User: The target is an ABC transporter from Eubacteriales, possibly just one domain: MLFDGLTVLENICVPQVIKGSQALQMENRARQLCTIFGIERIMEKYPAEISGGEKQRTAVARALMNHPSVILADEPTGNLDSKSCQAVIDAFQTAREQLQATIFMVTHDSYVASFCDRVIVLKDGCIFREVRNEGNRREFMDALLGVIREVGGESHDSE

The starting binder is a 73-residue minibinder: IIVDPRPSPLLDALSDDGSASDERREELRELLKRILRVLENGEPDDDIQVISESTDRLIVMARAMLRRVEENQ

Predicted structure:
């Protein structure tokens, strides 16, 4: 939940203010996160002045301020158009590389899954298959789609 | 259904080929228990952030992973 009385930048800084971090370090990190999530142009706007997708990216950036080692996300790109979805996925990949956080993400969208390095496909609440990206994204996507078809083979999309 | 985009050595403990050490398996087991306490009980943990309106699917994921780790012992 964003605070309507604070700008985007100020909302992102809240977790570090609570920890008592120094203002310059907070601002530098918050600006980096804004760039990663593509919200640097709205940093001085208030929540009432930005879109729902921009609010979502702001909330995600705020969650990353305290350097968490684990992030759990359920459909973090749900309801975004494909271009906004790609931008959020790219931002997670970049932040992961810089923050070295373990990200556990749940999605039903194989396109979203194709950007990950490791996908674990669940069936009936149990691990069905693991697919790893070996460096060739096209091969990874093909393997992932094949596994998804195997799980849903008794249950085609036309059903 | 997706897990960690960049595999850490910790997640290798999910493999059933025995490539992970006992220490890695115990680390993952303890992490998954911490995750479930956060998700099921609402216990705060400064090191774990949840970005979700609902925790049900995250709980299913964490339980499936914990089951796999315990089977690989």
């Amino acid at each position: 939940m964003l605070f309507d009385g604070l700008t985007v930048l100020e909302n992102i800084c809240v977790p570090q203010v609570i920890k008592g971090s120094q203002a310059l370090q907070m601002e530098n990190r918050a600006r980096q996160l804004c760039t990663i999530f593509g919200i640097e142009r709205i940093m001085e706007k208030y929540p009432a002045e930005i879109s729902g997708g921009e609010k979502q990216r702001t909330a995600v950036a705020r969650a990353l301020m305290n350097h968490p080692s684990v992030i759990l996300a359920d459909e973090p790109t749900g309801n975004l158009d494909s271009k906004s979805c790609q931008a959020v996925i790219d931002a997670f990949q970049t932040a992961r590389e810089q923050l070295q956080a373990t990200i556990f993400m749940v999605t039903h969208d194989s396109y979203v899954a194709s950007f990950c390095d490791r996908v674990i496909v669940l069936k009936d609440g149990c691990i069905f298959r693991e697919v790893r990206n070996e460096g060739n994204r096209r091969e990874f996507m093909d393997a992932l789609l094949g596994v998804i078809r195997e799980v849903g083979g008794e249950s085609h999309d036309s059903e | 259904i997706i897990v960690d985009p960049r595999p850490s050595p910790l997640l290798d403990a999910l493999s059933d080929d025995g490539s992970a050490s006992d220490e890695r398996r115990e680390e993952l087991r303890e992490l998954l228990k911490r995750i479930l306490r956060v998700l099921e009980n609402g216990e705060p943990d400064d090191d774990i952030q949840v970005i979700s309106e609902s925790t049900d699917r995250l709980i299913v994921m964490a339980r499936a992973m914990l089951r796999r780790v315990e089977e690989n012992q």

Where do they meet?

Advisor: The binder's first strand runs along the target near Ile103, Thr107 and Asp117, while its second pairs with target Val70 to Asp74. Its helices cover hydrophobic target residues, including Leu72 and Phe104. Every structure and binding effect here comes from computation, with no experiment behind it.

User: Could Asp4Ala+Arg6Met give the binder a tighter predicted hold?

Advisor: Yes, the modelled hold is tighter, and this candidate becomes the parent sequence. Both positions lie in the first strand. Asp4 only grazes the target, whereas Ala4 forms a backbone hydrogen bond with target Met105 and nestles against Ala113 and Cys116. Position 6 trades target Arg96 for Phe92 and Ile103. Uncharged side chains probably suit this nonpolar patch, though neither mutation can be credited alone.

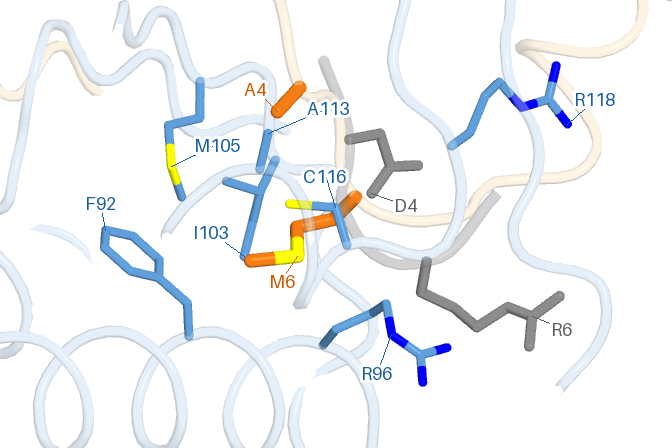
Asp4Ala+Arg6Met near target Phe92, Ile103 and Met105, old binder overlaid on the new pose, with old side chains gray, new ones orange and target residues blue. In every panel, a dashed line is a polar contact in that particular model; some don't hold up in repeat predictions, and the text doesn't count them.

User: Can Leu11Met+Asp47Arg out-bind the parent sequence in the predictions?

Advisor: No, it is predicted to tie. In the first helix, Met11 still touches target Phe104. In the loop, Arg47 loses aspartate's side-chain bonds to target Ser69 but keeps the backbone pairing, which may matter more.

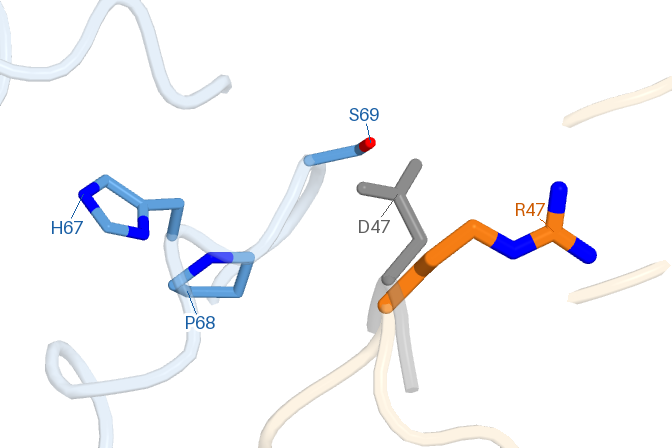
Asp47Arg beside target Pro68 and Ser69.

User: Explain whether Ile2Thr+Arg68Tyr gains or loses predicted affinity.

Advisor: Neither; computed affinity is conserved. Thr2 shifts from target Thr107, His108 and Ile148 to Val106 and Leu122. In the third helix, Tyr68 touches target Ile127 without arginine's hydrogen bond. Gains and losses may cancel.

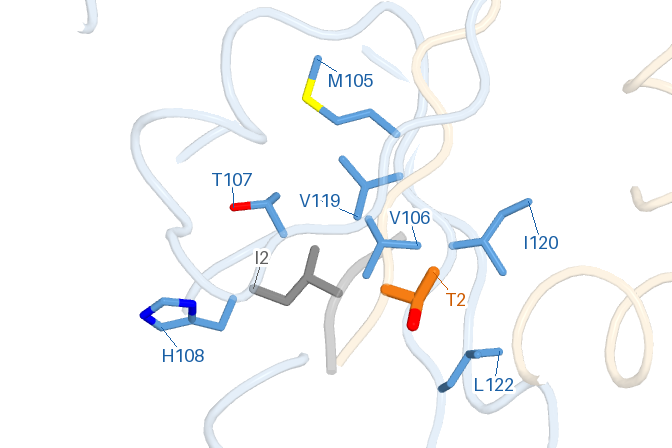
Ile2Thr near target Val106, Thr107 and Leu122.

User: Could Ile1Met tighten the modelled hold?

Advisor: Yes, the predicted hold tightens, and Met1 joins the parent sequence. At the first strand's tip, both residues touch target Leu122 and bond to its backbone, so the contacts leave the gain unexplained.

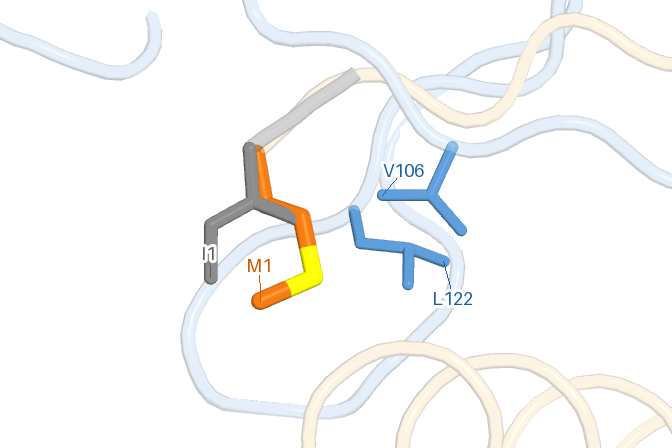
Ile1Met beside target Val106 and Leu122.

User: Can Ser8Asp out-bind this parent in the model?

Advisor: No, they are predicted to finish level. Loop residue Ser8 makes little contact, while Asp8 adds a salt bridge to target Arg96 and a hydrogen bond to Thr102. The cost of stripping water from these groups may offset the gain.

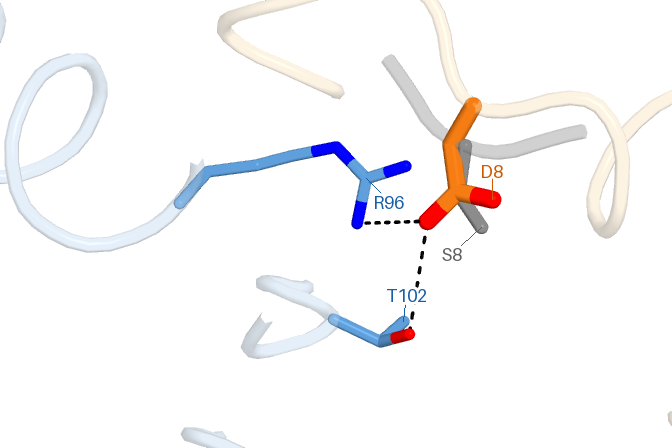
Ser8Asp with target Arg96 and Thr102.

User: Does Pro7Trp+Arg68Ile gain or lose computed affinity?

Advisor: Predicted affinity holds steady. Trp7 lies against target Arg96, as proline does, and adds a backbone hydrogen bond to Asp117. Ile68 touches target Ile127 but cannot hydrogen-bond through its side chain. The third helix also loses contact with target Val106 and Cys126.

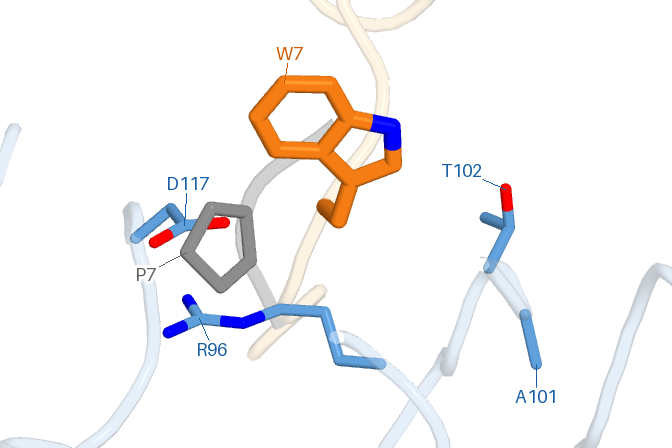
Pro7Trp near target Arg96 and Asp117.

User: Could Gln49Ala give a firmer predicted hold?

Advisor: No, the modelled hold stays similar. In the second strand, Ala49 still reaches target Ala63 and Pro68 and pairs with Val70 and Leu72, suggesting that glutamine's amide is dispensable.

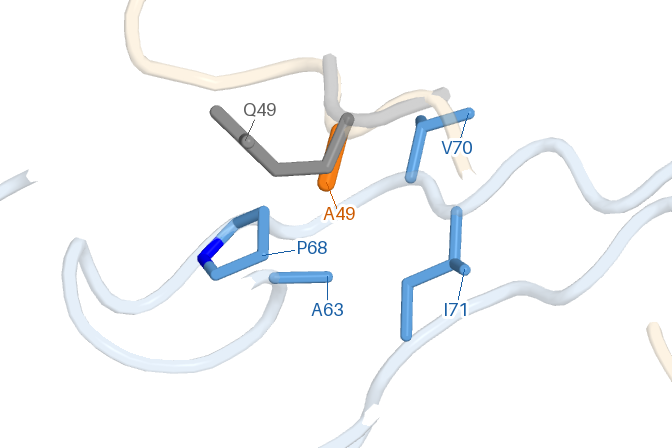
Gln49Ala near target Ala63, Pro68 and Val70.

User: Is Leu58Lys+Met61Ile expected to out-bind the parent?

Advisor: No, its predicted binding falls far short. In the third helix, Lys58 loses target Val106 and, although near Asp74, puts a charge against hydrophobic Leu72. Ile61 exchanges target Phe104 for Leu122, and binder Leu31 also leaves Phe104. Burying a charge is a plausible cause, but the two mutations are not separated.

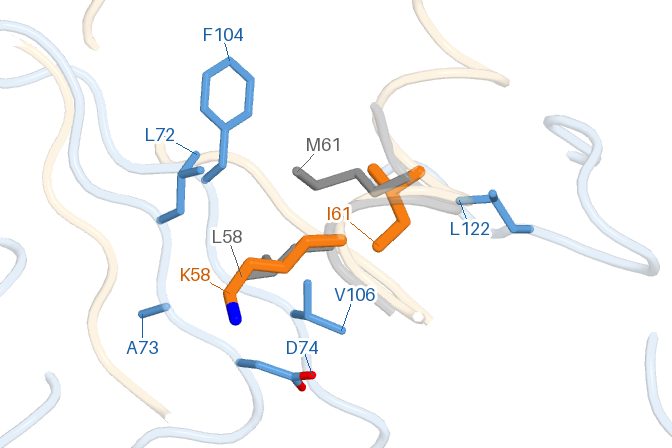
Leu58Lys+Met61Ile among target Leu72, Asp74, Phe104 and Val106.

User: Explain how Met1Ile+Ile51Val affects predicted affinity.

Advisor: It loses affinity in the model. Ile51, in the second strand, fills a pocket of target Val60, Ala63, Ile71, Ala73 and Phe92. The shorter valine loses that packing and the backbone bond to Asp74. Position 1 moves from target Leu122 to Thr107 and His108, and since this mutation undoes an earlier gain, both may contribute.

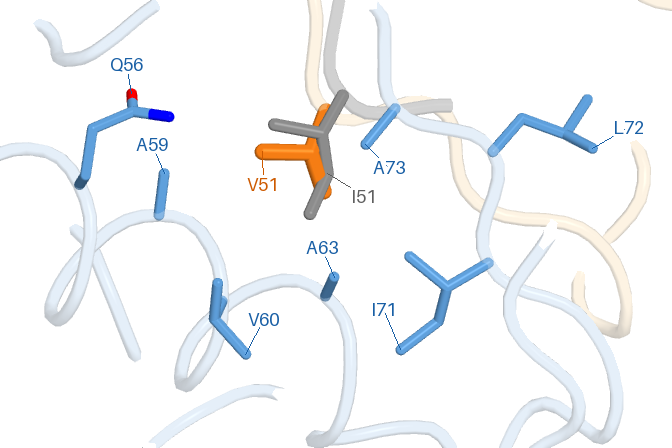
Ile51Val near target Val60, Ala63 and Ile71.

User: Could Ile35Met+Gln49Glu strengthen the computed hold?

Advisor: No, the predicted hold is much the same. Met35, in the second helix, covers target Leu72 and Phe104 just as isoleucine does. Glu49 preserves glutamine's contacts and strand pairing despite its charge.

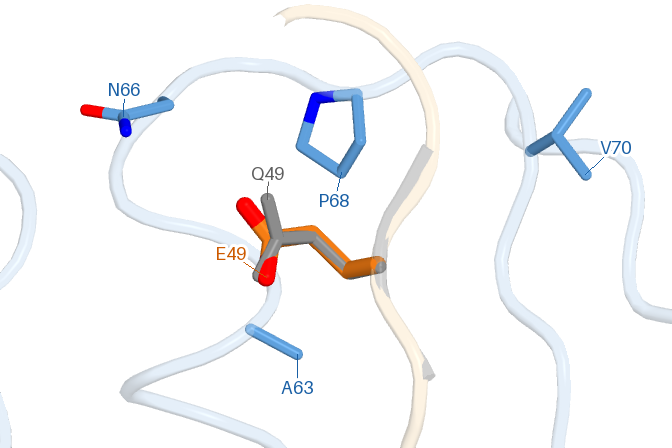
Gln49Glu near target Ala63, Pro68 and Val70.

User: Can Asp46Asn beat the parent's predicted binding?

Advisor: No, the model gives a tie. Either loop residue merely brushes target Asn66 and Pro68, so removing the charge probably changes little.

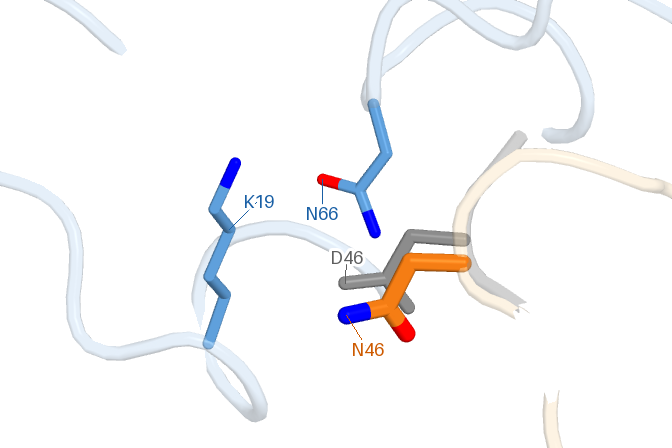
Asp46Asn near target Lys19 and Asn66.

User: Does Gln49Asp+Ile51Val gain or lose modelled affinity?

Advisor: It loses predicted affinity. Asp49 retains glutamine's contacts, while Val51 again gives up the pocket and the backbone bond to target Asp74. With alanine and glutamate tolerated at 49, valine is the likelier cause.

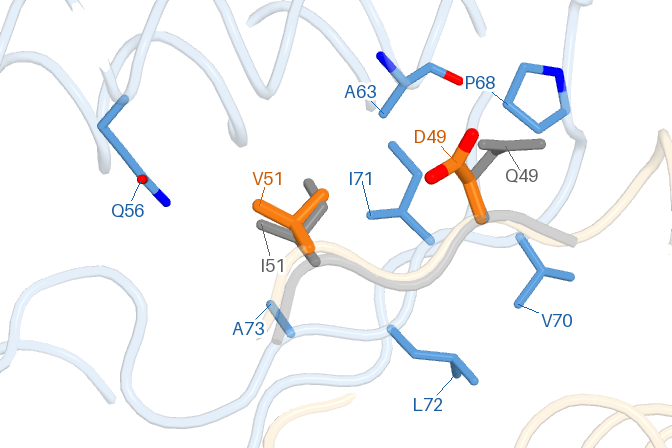
Gln49Asp+Ile51Val near target Ala63, Ile71 and Leu72.

User: Could Leu31Ile+Met61Ser tighten the predicted grip?

Advisor: No, the computed grip stays similar. Ile31, in the second helix, withdraws from target Val70 and Phe104, and little Ser61 largely loses Phe104 and Val106. The contacts do not explain this tolerance, but it points toward Lys58 in the earlier large drop, unless isoleucine fits especially poorly at 61.

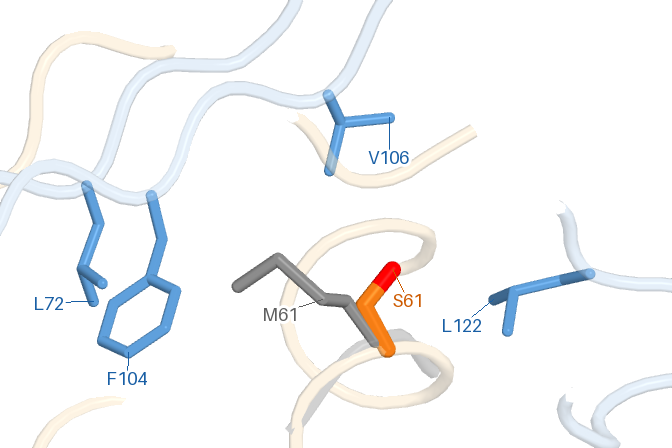
Met61Ser near target Phe104 and Val106.

User: Can Asp47Ser out-bind the parent in the model?

Advisor: No, a tie is predicted. Ser47 makes less contact with target Ser69 but, like arginine, keeps the backbone pairing with Ser69 and Val70.

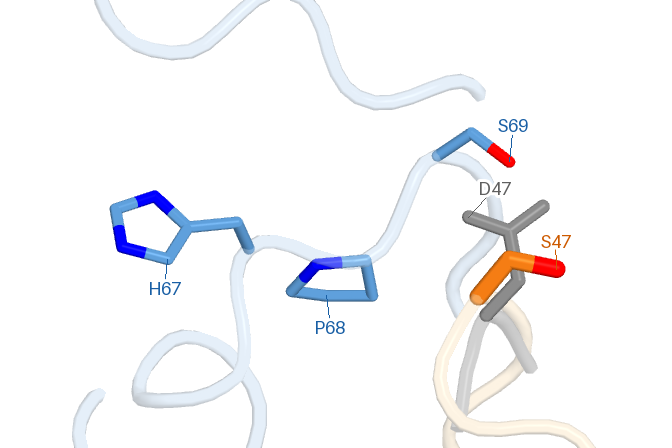
Asp47Ser beside target Pro68 and Ser69.

User: Explain whether Ile2His+Arg67Val gains or loses expected affinity.

Advisor: Neither; modelled affinity is maintained. His2 keeps target His108 and Ile148 but loses Thr107. In the third helix, Val67 drops arginine's hydrogen bond to target Gly125 and makes no lasting contact. Both lost bonds appear expendable.

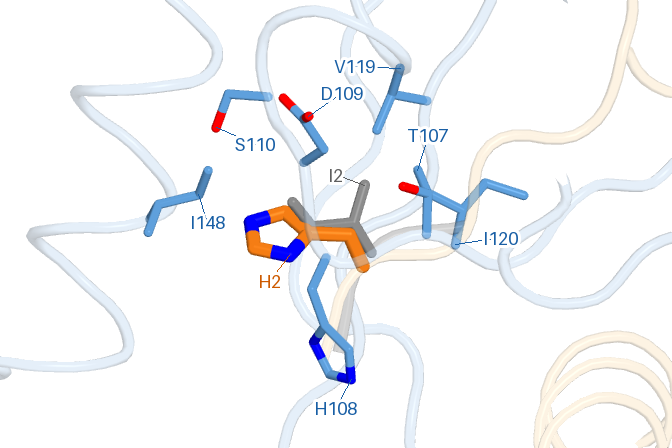
Ile2His near target Thr107, His108 and Ile148.

User: Could Pro5Val+Pro7Asn give a tighter computed hold?

Advisor: Yes, the predicted hold is tighter, making this the parent sequence. Pro5 only skims the target, while Val5 meets target Phe104 and pairs with the backbone of Asp117 and Arg118. Asn7 keeps target Arg96 and adds hydrogen bonds to Gln100, Ala101, Thr102 and Asp117. Proline lacks a backbone NH, so replacing it plausibly helps strand pairing, though the credit cannot be divided.

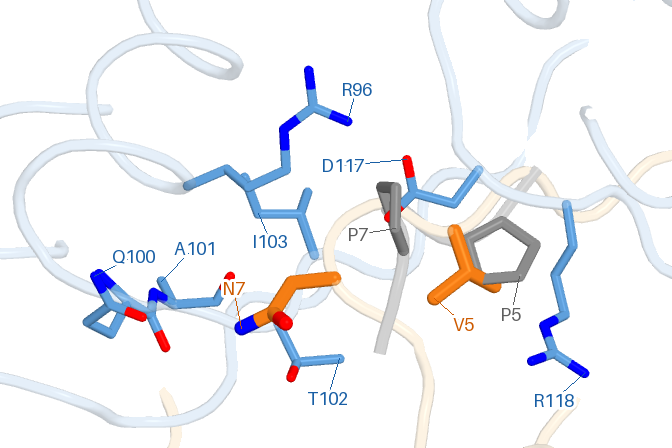
Pro5Val+Pro7Asn among target Gln100, Ala101, Asp117 and Arg118.

User: Is Leu14Tyr+Leu39Tyr predicted to out-bind that parent?

Advisor: No, it falls far behind in the model. Tyr14, in the first helix, still touches target Ile120 and Ile127, and Tyr39, in the second, still touches Leu72. However, binder Ser8 loses its hydrogen bonds to target Arg118. Bulky rings with polar hydroxyls may fit these leucine sites badly, but either could be responsible.

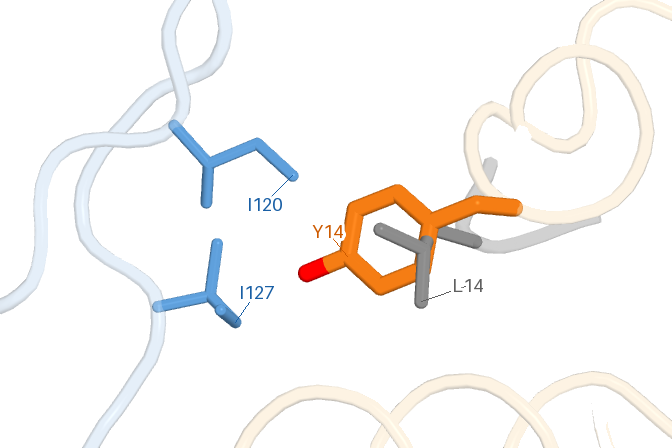
Leu14Tyr beside target Ile120 and Ile127.

User: Does Ile35Met alone gain or lose predicted affinity?

Advisor: Computed affinity is about the same. Met35 keeps target Leu72 and reaches Phe104, which isoleucine misses in this parent. Either hydrophobic side chain seems adequate.

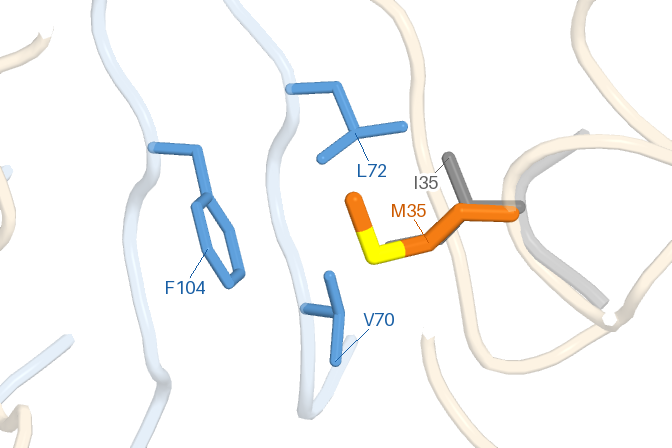
Ile35Met near target Leu72 and Phe104.

User: Which design is best overall?

Advisor: The one carrying Ile1Met+Asp4Ala+Pro5Val+Arg6Met+Pro7Asn, with a confidently modelled interface and far better predicted binding than the start: MIVAVMNSPLLDALSDDGSASDERREELRELLKRILRVLENGEPDDDIQVISESTDRLIVMARAMLRRVEENQ

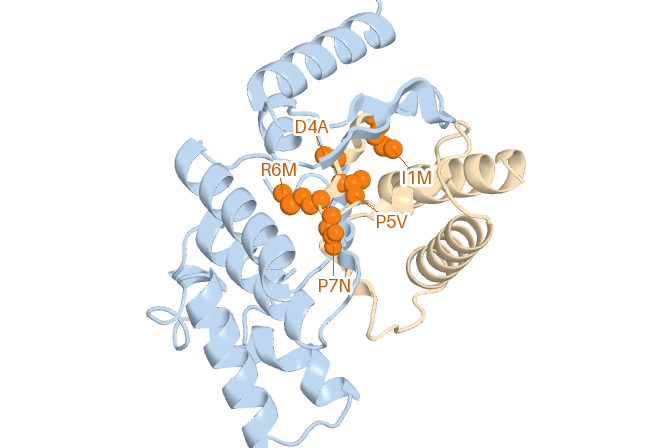
The final complex, target pale blue and binder pale orange, with side chains that differ from the start as orange spheres.

User: What does this target want from a binder?

Advisor: The predictions favor two well-paired strands with hydrophobic support. In the first, where all retained mutations cluster, they favor Met1 by target Leu122, small Ala4 by Ala113 and Cys116, Val5 by Phe104, and nonpolar Met6 by Phe92 and Ile103, followed by hydrogen-bonding Asn7. In the second, they favor Ile51 filling the pocket around target Ile71, while binder positions 47 and 49 accept varied side chains that preserve backbone pairing.

In the helices, the predictions favor keeping leucines at 14, 39 and 58. They argue against shortening Ile51, restoring both first-strand prolines, placing tyrosines at 14 and 39, or introducing lysine at 58, although each warning rests on paired mutations.